# Reading nanobody substitutions against a nuclease-like protein

An aspartate projects from a loop beside a patch of aromatic side chains on the target, a nuclease-like protein from the Microgenomates group. The designs below varied a nanobody modelled against this site. All structures were computed, so every effect on binding is a prediction and not a measurement.

Target sequence: MATETIRIDKSTEKVVRIIDGDTFEINGGIKVRLIGIDTPEMKNRNMTIDCFALEAKQKLESLLVGKEVFLIKDVSETDKYGRLLRYAFLGDEMINDTLVKGGYAKISTFPPDVKFKDQLLVSERQARESNSGLWSTCE

Starting nanobody: QVQLVESGGGLVQAEGSLRLSCLVSGDIGNPYAMGWYRQAPGKQREFVARIYFGDDAEYADSVRGRFTISKDNSKKTLYLQMGSLQPEDTAVYYCRLGGVGSYWGQGTQVTVSS

Predicted starting complex, target first:
């Protein structure tokens, strides 16, 4: 009979520091990995910094450090390293998507956490076509 | 074409209740969030409540515990149940659809008399 869904109030989480462009830490030493995206690595297997890795980290710092974010999971709670798998929001802005739109991240989706795959693909295409961020600076 | 139409506003005495509706038409895809904002005369539009794509909601401190946001996907309708209304809740209430594109409704007037 009732098809209406009543939503439960949920609290935000304070961002303490940024680890790299797609990973940050909240209160309690808990690490969050942004679903559906992959930023250039601060340290690859060759012990060098990937192109645009520092820019991606600095961008996430400018967006989130000292802020309270709303964290929402897809299907999985954590990855194999114990990091929370989340979409991060400031208001109605999804930070995962903001990074892709700016050319700071590429799409990287893995089942079952694929709810916004198509929307992130659109954002990546737009960033690539406008030569944003890594798409203009890196090969 | 996406359109948002708010309804359910009106005049109510303090401590009363109203239920706002926002009917969504068009193909909205899978929006990141749906929410309510309000604007009192001479003030900037302020956040009231938001429901994210899951079951999670966020409320402004001024309405927490008094207002409840909900949605009914089968009716393509977002709701705001407003209880314990006070004169300072008087405003035009707007619904908003976040995600691909930024969409606003035309607003519905809520007036709370003392």
């Amino acid at each position: 009979m009732a098809t209406e869904t009543i939503r439960i109030d949920k609290s935000t989480e304070k961002v303490v520091r940024i680890i790299d462009g797609d990973t940050f830490e909240i209160n309690g030493g808990i690490k969050v990995r942004l679903i559906g995206i992959d930023t250039p690595e601060m340290k690859n297997r060759n012990m060098t910094i990937d192109c645009f890795a520092l820019e991606a980290k600095q961008k996430l710092e400018s967006l989130l450090v000292g802020k309270e974010v709303f964290l929402i999971k897809d299907v999985s709670e954590t990855d194999k390293y114990g990091r929370l798998l989340r979409y991060a929001f400031l208001g109605d802005e999804m930070i995962n998507d903001t990074l892709v739109k700016g050319g700071y991240a590429k799409i990287s989706t893995f089942p079952p956490d694929v709810k916004f795959k198509d929307q992130l693909l659109v954002s990546e295409r737009q960033a690539r076509e406008s030569n944003s961020g890594l798409w203009s600076t890196c090969e | 074409q996406v359109q948002l139409v708010e309804s359910g506003g009106g005049l109510v005495q303090a401590e009363g209740s109203l239920r706002l509706s926002c009917l969504v038409s068009g193909d909205i895809g899978n929006p990141y969030a749906m929410g309510w904002y309000r604007q009192a005369p001479g003030k900037q539009r302020e956040f009231v409540a938001r429901i994210y794509f899951g079951d999670d909601a966020e409320y402004a401190d001024s309405v927490r515990g008094r207002f409840t946001i909900s949605k009914d996907n089968s009716k393509k309708t977002l709701y705001l149940q407003m209880g314990s209304l006070q004169p300072e809740d008087t405003a035009v209430y707007y619904c908003r659809l976040g995600g691909v594109g930024s969409y606003w409704g035309q607003g519905t007037q809520v007036t709370v008399s003392s």

Numbering runs sequentially along each chain, without an antibody scheme. Each design was built from and compared with the reference, meaning the best design so far.

## 1. Y52F

Y52F in CDR2 left predicted binding about the same, and the starting nanobody remained the reference. Phenylalanine lost the tyrosine's hydrogen bond to the target's Gly91 backbone but still packed against Phe70, Ile72 and Phe89. The ring therefore seemed to matter more than the hydroxyl.

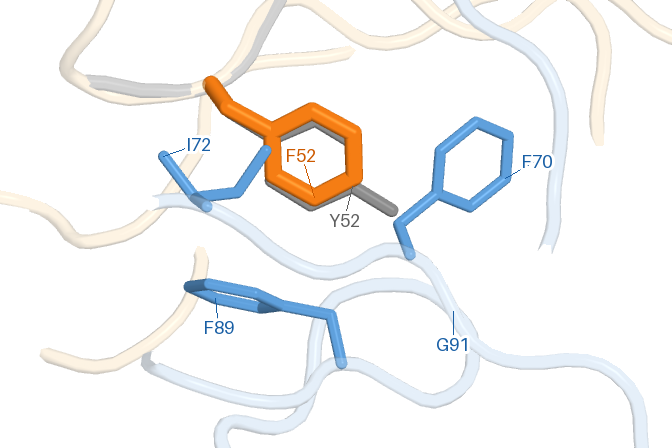
Y52F with target Phe70, Ile72, Phe89 and Gly91, showing the old side chain in gray, the new in orange and target residues in blue. Dashes in these pictures mark polar contacts in a single prediction; the text goes by what most predictions agree on, which may be fewer bonds.

## 2. G98A

G98A in CDR3 was predicted to strengthen binding and became the reference. Glycine had only grazed the target's Asp92, whereas alanine packed against it, as did the binder's Arg96. The added methyl group probably filled a small gap.

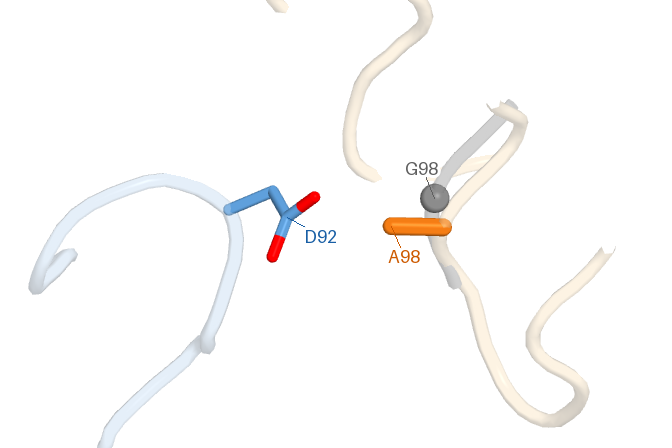
G98A beside target Asp92.

## 3. R50T + A98Y

With R50T in CDR2 and A98Y in CDR3, predicted binding weakened sharply, and the pair was discarded. No reliable complex emerged, leaving the new contacts unknown. Arg50 had rested against the target's Gly91 and Asp92, and Ala98 against Asp92. Lost positive charge or crowding by tyrosine could have been responsible.

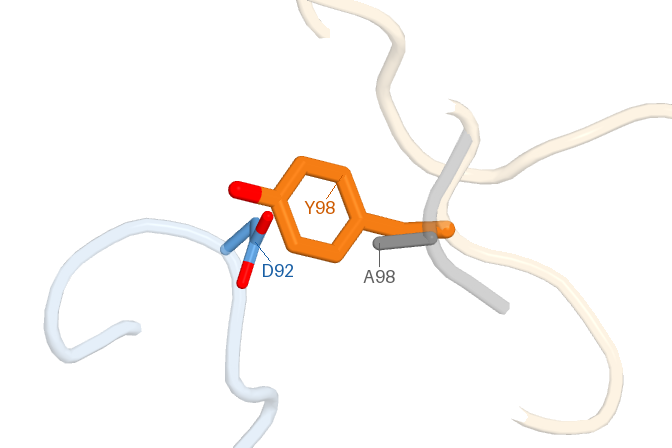
A98Y near target Asp92, with the variant laid onto the earlier design's pose.

## 4. R50K

R50K alone was predicted to weaken binding greatly and was rejected. Again, the nanobody could not be placed with confidence. Since lysine retains the charge, arginine's reach and flat guanidinium group may have been what suited the target's Gly91 and Asp92.

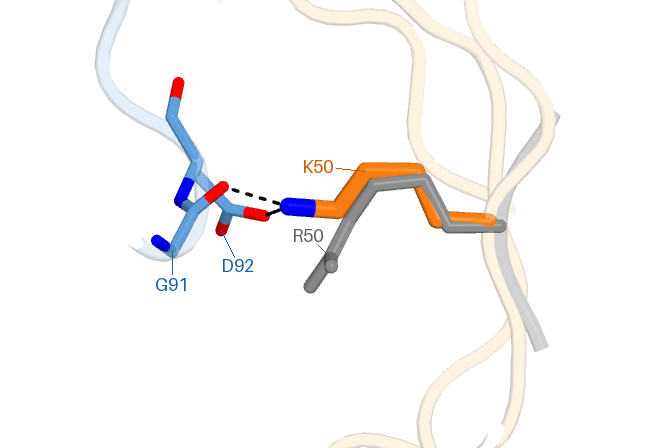
R50K near target Gly91 and Asp92.

## 5. G99W

G99W in CDR3 weakened predicted binding, so the reference stood. Glycine had lightly touched the target's Lys101, while tryptophan packed against Gln119. The new contact did not explain the decline, but the loop may have needed glycine's backbone freedom.

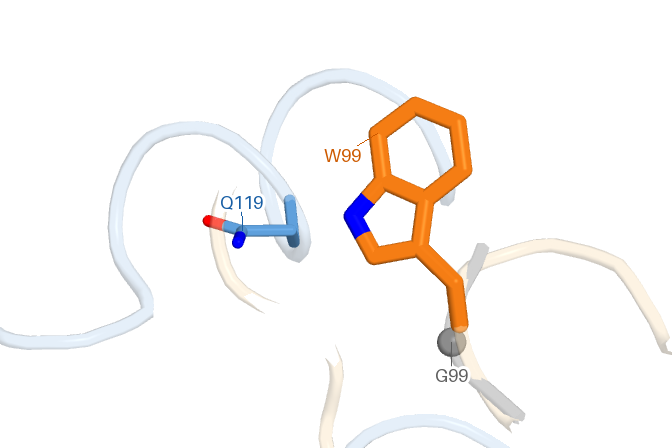
G99W beside target Gln119.

## 6. D56E

Predicted binding scarcely changed with D56E in CDR2, which was not kept. Glutamate preserved both the negative charge and the packing against the target's Lys10 and Phe70. Its extra length reached Ile72, without evident benefit.

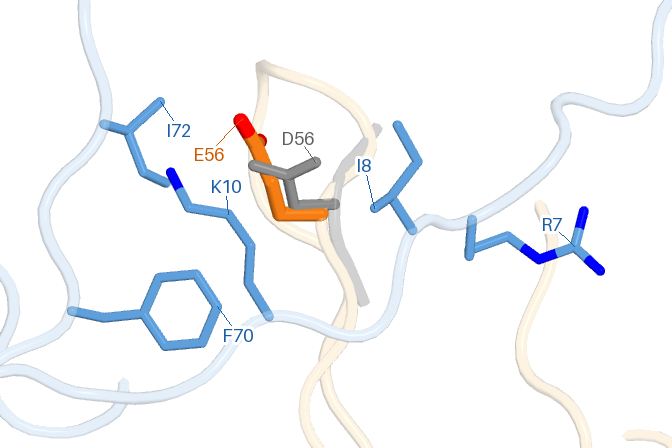
D56E among target Lys10, Phe70 and Ile72.

## 7. F53W + D56F

The CDR2 pair F53W + D56F was predicted to weaken binding and was dropped. Phe53 had nestled among the target's Ile72, Tyr87, Phe89, Lys115 and Phe116, but tryptophan lost touch with Tyr87 and Phe89. The binder's new Phe56 added packing against Ile8 and Ile72 while removing a negative charge near Lys10. Either poorer aromatic fit or the missing charge might explain the result.

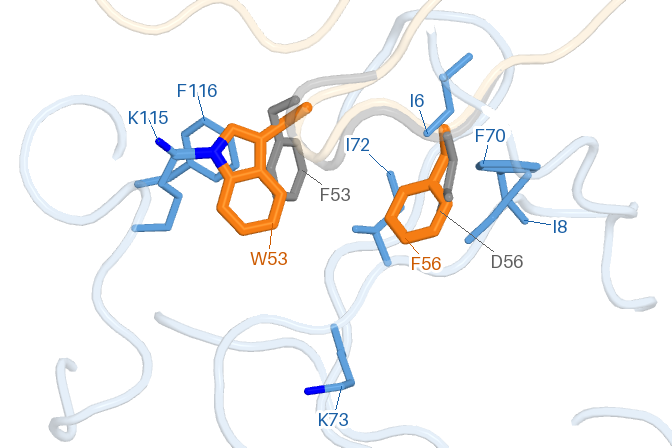
F53W + D56F with target Ile8, Phe70, Ile72, Lys115 and Phe116.

## 8. G29F + E58Q

Combining G29F in CDR1 with E58Q in CDR2 strengthened predicted binding, giving a new reference. Phe29 brushed the target's Gln119, where glycine had made no lasting contact. Gln58 traded glutamate's packing on the target's Phe70 for light contacts with Asp9, Lys10, Thr12 and Phe70. The binder's Arg50 also shifted from packing against Asp92 to forming a salt bridge with it. Removing a negative charge near Asp9 may have helped, but neither substitution was tested alone.

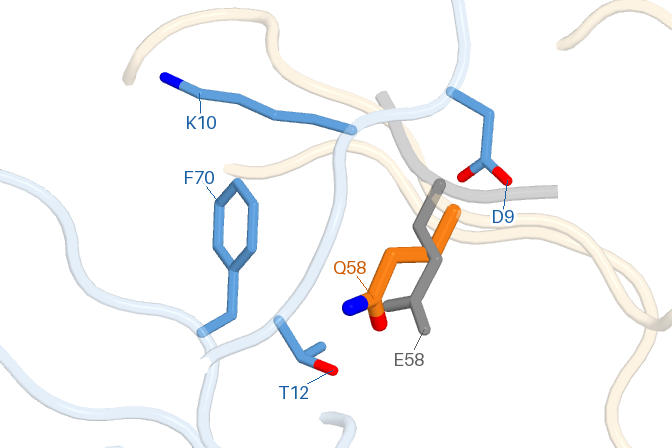
E58Q near target Asp9, Lys10, Thr12 and Phe70.

## 9. G54D + G99K

A large loss of predicted binding followed G54D in CDR2 plus G99K in CDR3, and neither was retained. Both glycines had been on the fringe of the interface. Asp54 now formed a salt bridge with the target's Lys10 and packed against Ile72, while Lys99 met Gln119. These favorable-looking contacts could not account for the loss, which may have reflected backbone strain in either loop.

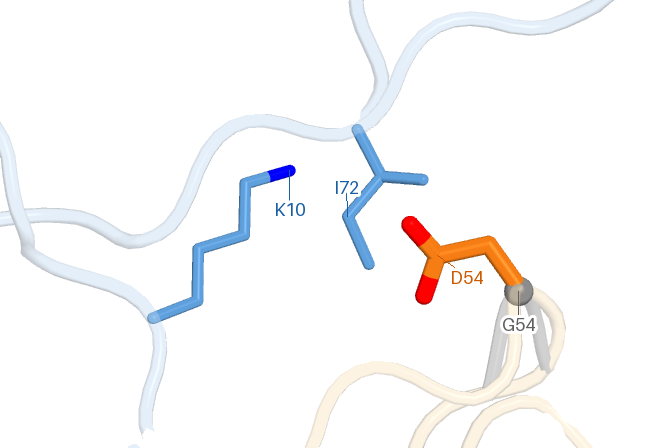
G54D beside target Lys10 and Ile72.

## 10. P31R

P31R in CDR1 was predicted to weaken binding severely and was set aside. Proline had grazed the target's Phe116, and arginine only skimmed Phe116 and Gln119. The binder's neighboring Asn30 lost its backbone hydrogen bond to Gln119, suggesting that proline's rigid ring had held the loop in shape.

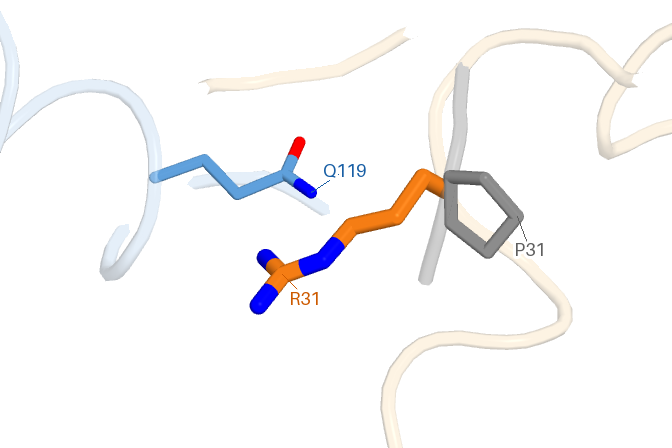
P31R near target Gln119.

## 11. V100T

V100T in CDR3 had little effect on predicted binding, and valine stayed. The similarly shaped but polar threonine gave up packing against the target's Gln119 while keeping the backbone hydrogen bond to Lys101. That packing apparently contributed little.

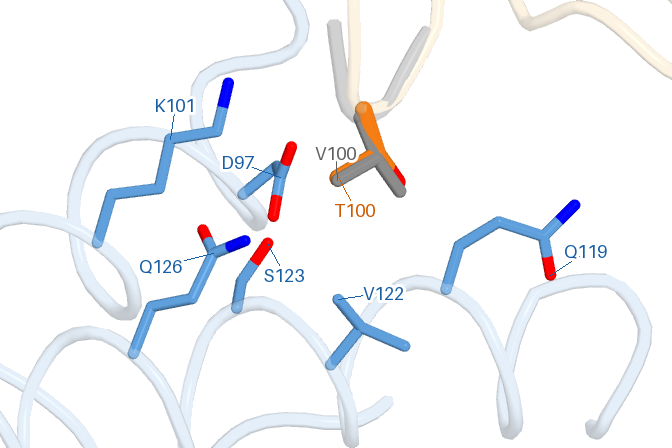
V100T with target Lys101, Gln119 and neighboring helix residues.

## 12. G99I

Predicted binding weakened greatly with G99I in CDR3, leaving the reference unchanged. Glycine had brushed the target's Asp97 and Lys101, whereas isoleucine found no consistent partner. Aromatic, charged and branched replacements had now all appeared in poorer designs, consistent with a backbone preference for glycine.

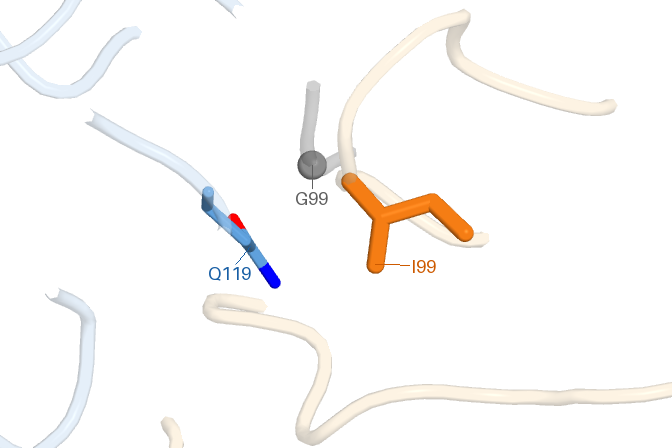
G99I near target Gln119.

## 13. Y32S + A57L

Y32S in CDR1 together with A57L in CDR2 was predicted to weaken binding and was not adopted. Tyr32 had packed against the target's Phe89, Met94, Asp97, Phe116 and Gln119 and hydrogen-bonded to Asp97. Serine kept only Phe89 and Phe116. Leu57 preserved alanine's backbone hydrogen bond to the target's Lys10 and added packing against Arg7. Losing the tyrosine seemed the likelier cause, although it was not isolated.

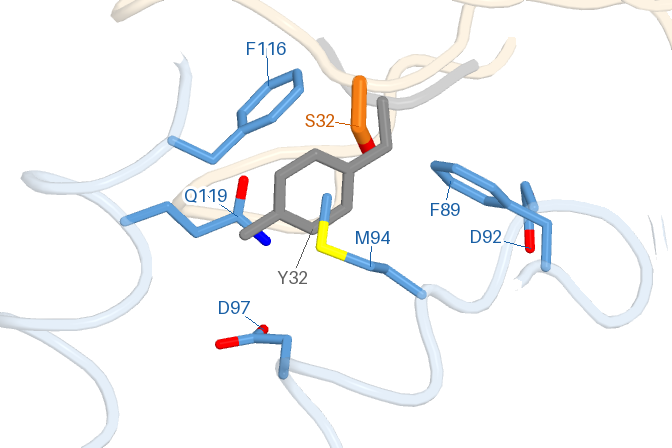
Y32S with target Phe89, Met94, Asp97, Phe116 and Gln119.

## 14. F29M + Y52G

Pairing F29M in CDR1 with Y52G in CDR2 weakened predicted binding substantially, so the reference held. Methionine packed against the target's Asp118, Gln119 and Val122, going beyond phenylalanine's glancing contact. Gly52, however, lost the tyrosine's hold on Phe70, Ile72, Phe89 and Gly91. Because Y52F had been tolerated, the missing ring was a plausible explanation, though methionine's share remained unknown.

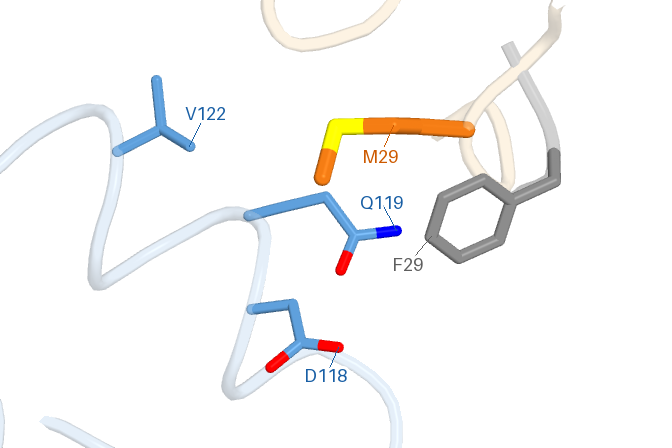
F29M beside target Asp118, Gln119 and Val122.

## 15. A57T + G101N

A57T in CDR2 with G101N in CDR3 was predicted to strengthen binding and replaced the reference. Thr57 lost alanine's backbone hydrogen bond to the target's Lys10 and lay loosely against Ile8, Asp9 and Lys10. Asn101 grazed the target's Lys101 and Gln126, where glycine had lacked a stable contact. The binder's Ala33 and Arg50 gained packing against Asp92, although Arg50 lost its salt bridge. These mixed changes did not clearly explain the gain or assign it to either substitution.

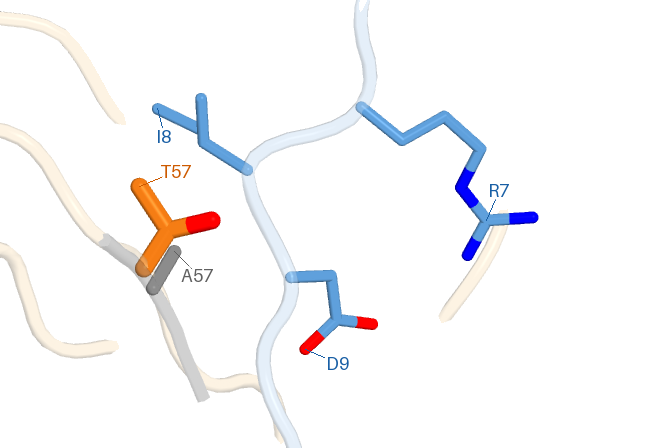
A57T near target Arg7, Ile8 and Asp9.

## The resulting nanobody

The best design overall carried G29F + A57T + E58Q + G98A + G101N. It was predicted to bind far more strongly than the starting nanobody, with a confidently modelled interface.

Final sequence: QVQLVESGGGLVQAEGSLRLSCLVSGDIFNPYAMGWYRQAPGKQREFVARIYFGDDTQYADSVRGRFTISKDNSKKTLYLQMGSLQPEDTAVYYCRLAGVNSYWGQGTQVTVSS

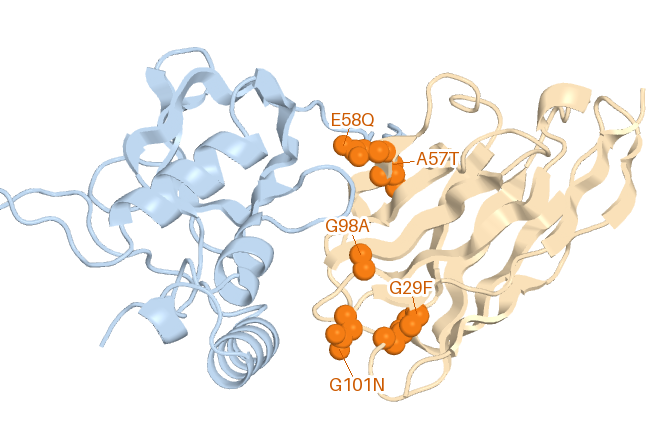
The final complex, with the target in pale blue, the binder in pale orange and side chains that differ from the start as orange spheres.

## What the predictions favor

The predictions favored aromatic binder residues over the target's hydrophobic patch: tyrosine at 32, reaching Asp97, tyrosine or phenylalanine at 52, and phenylalanine at 53. Around the target's Asp92, they favored arginine at 50 and a small alanine at 98, supported by a salt bridge from the binder's Arg96 and a hydrogen bond from its Tyr37.

At the edges, either acidic residue suited binder position 56 near the target's Lys10, and valine or threonine served at 100. Phe29 with Gln58, and Thr57 with Asn101, were supported only as pairs.

The changes to avoid were replacing the binder's Arg50, even with lysine, and replacing Pro31 or Gly99, which probably shaped its loops. Removing the rings at 32 or 52, enlarging 53 or 98, and replacing Gly54 also looked risky, though each was tested only alongside another substitution.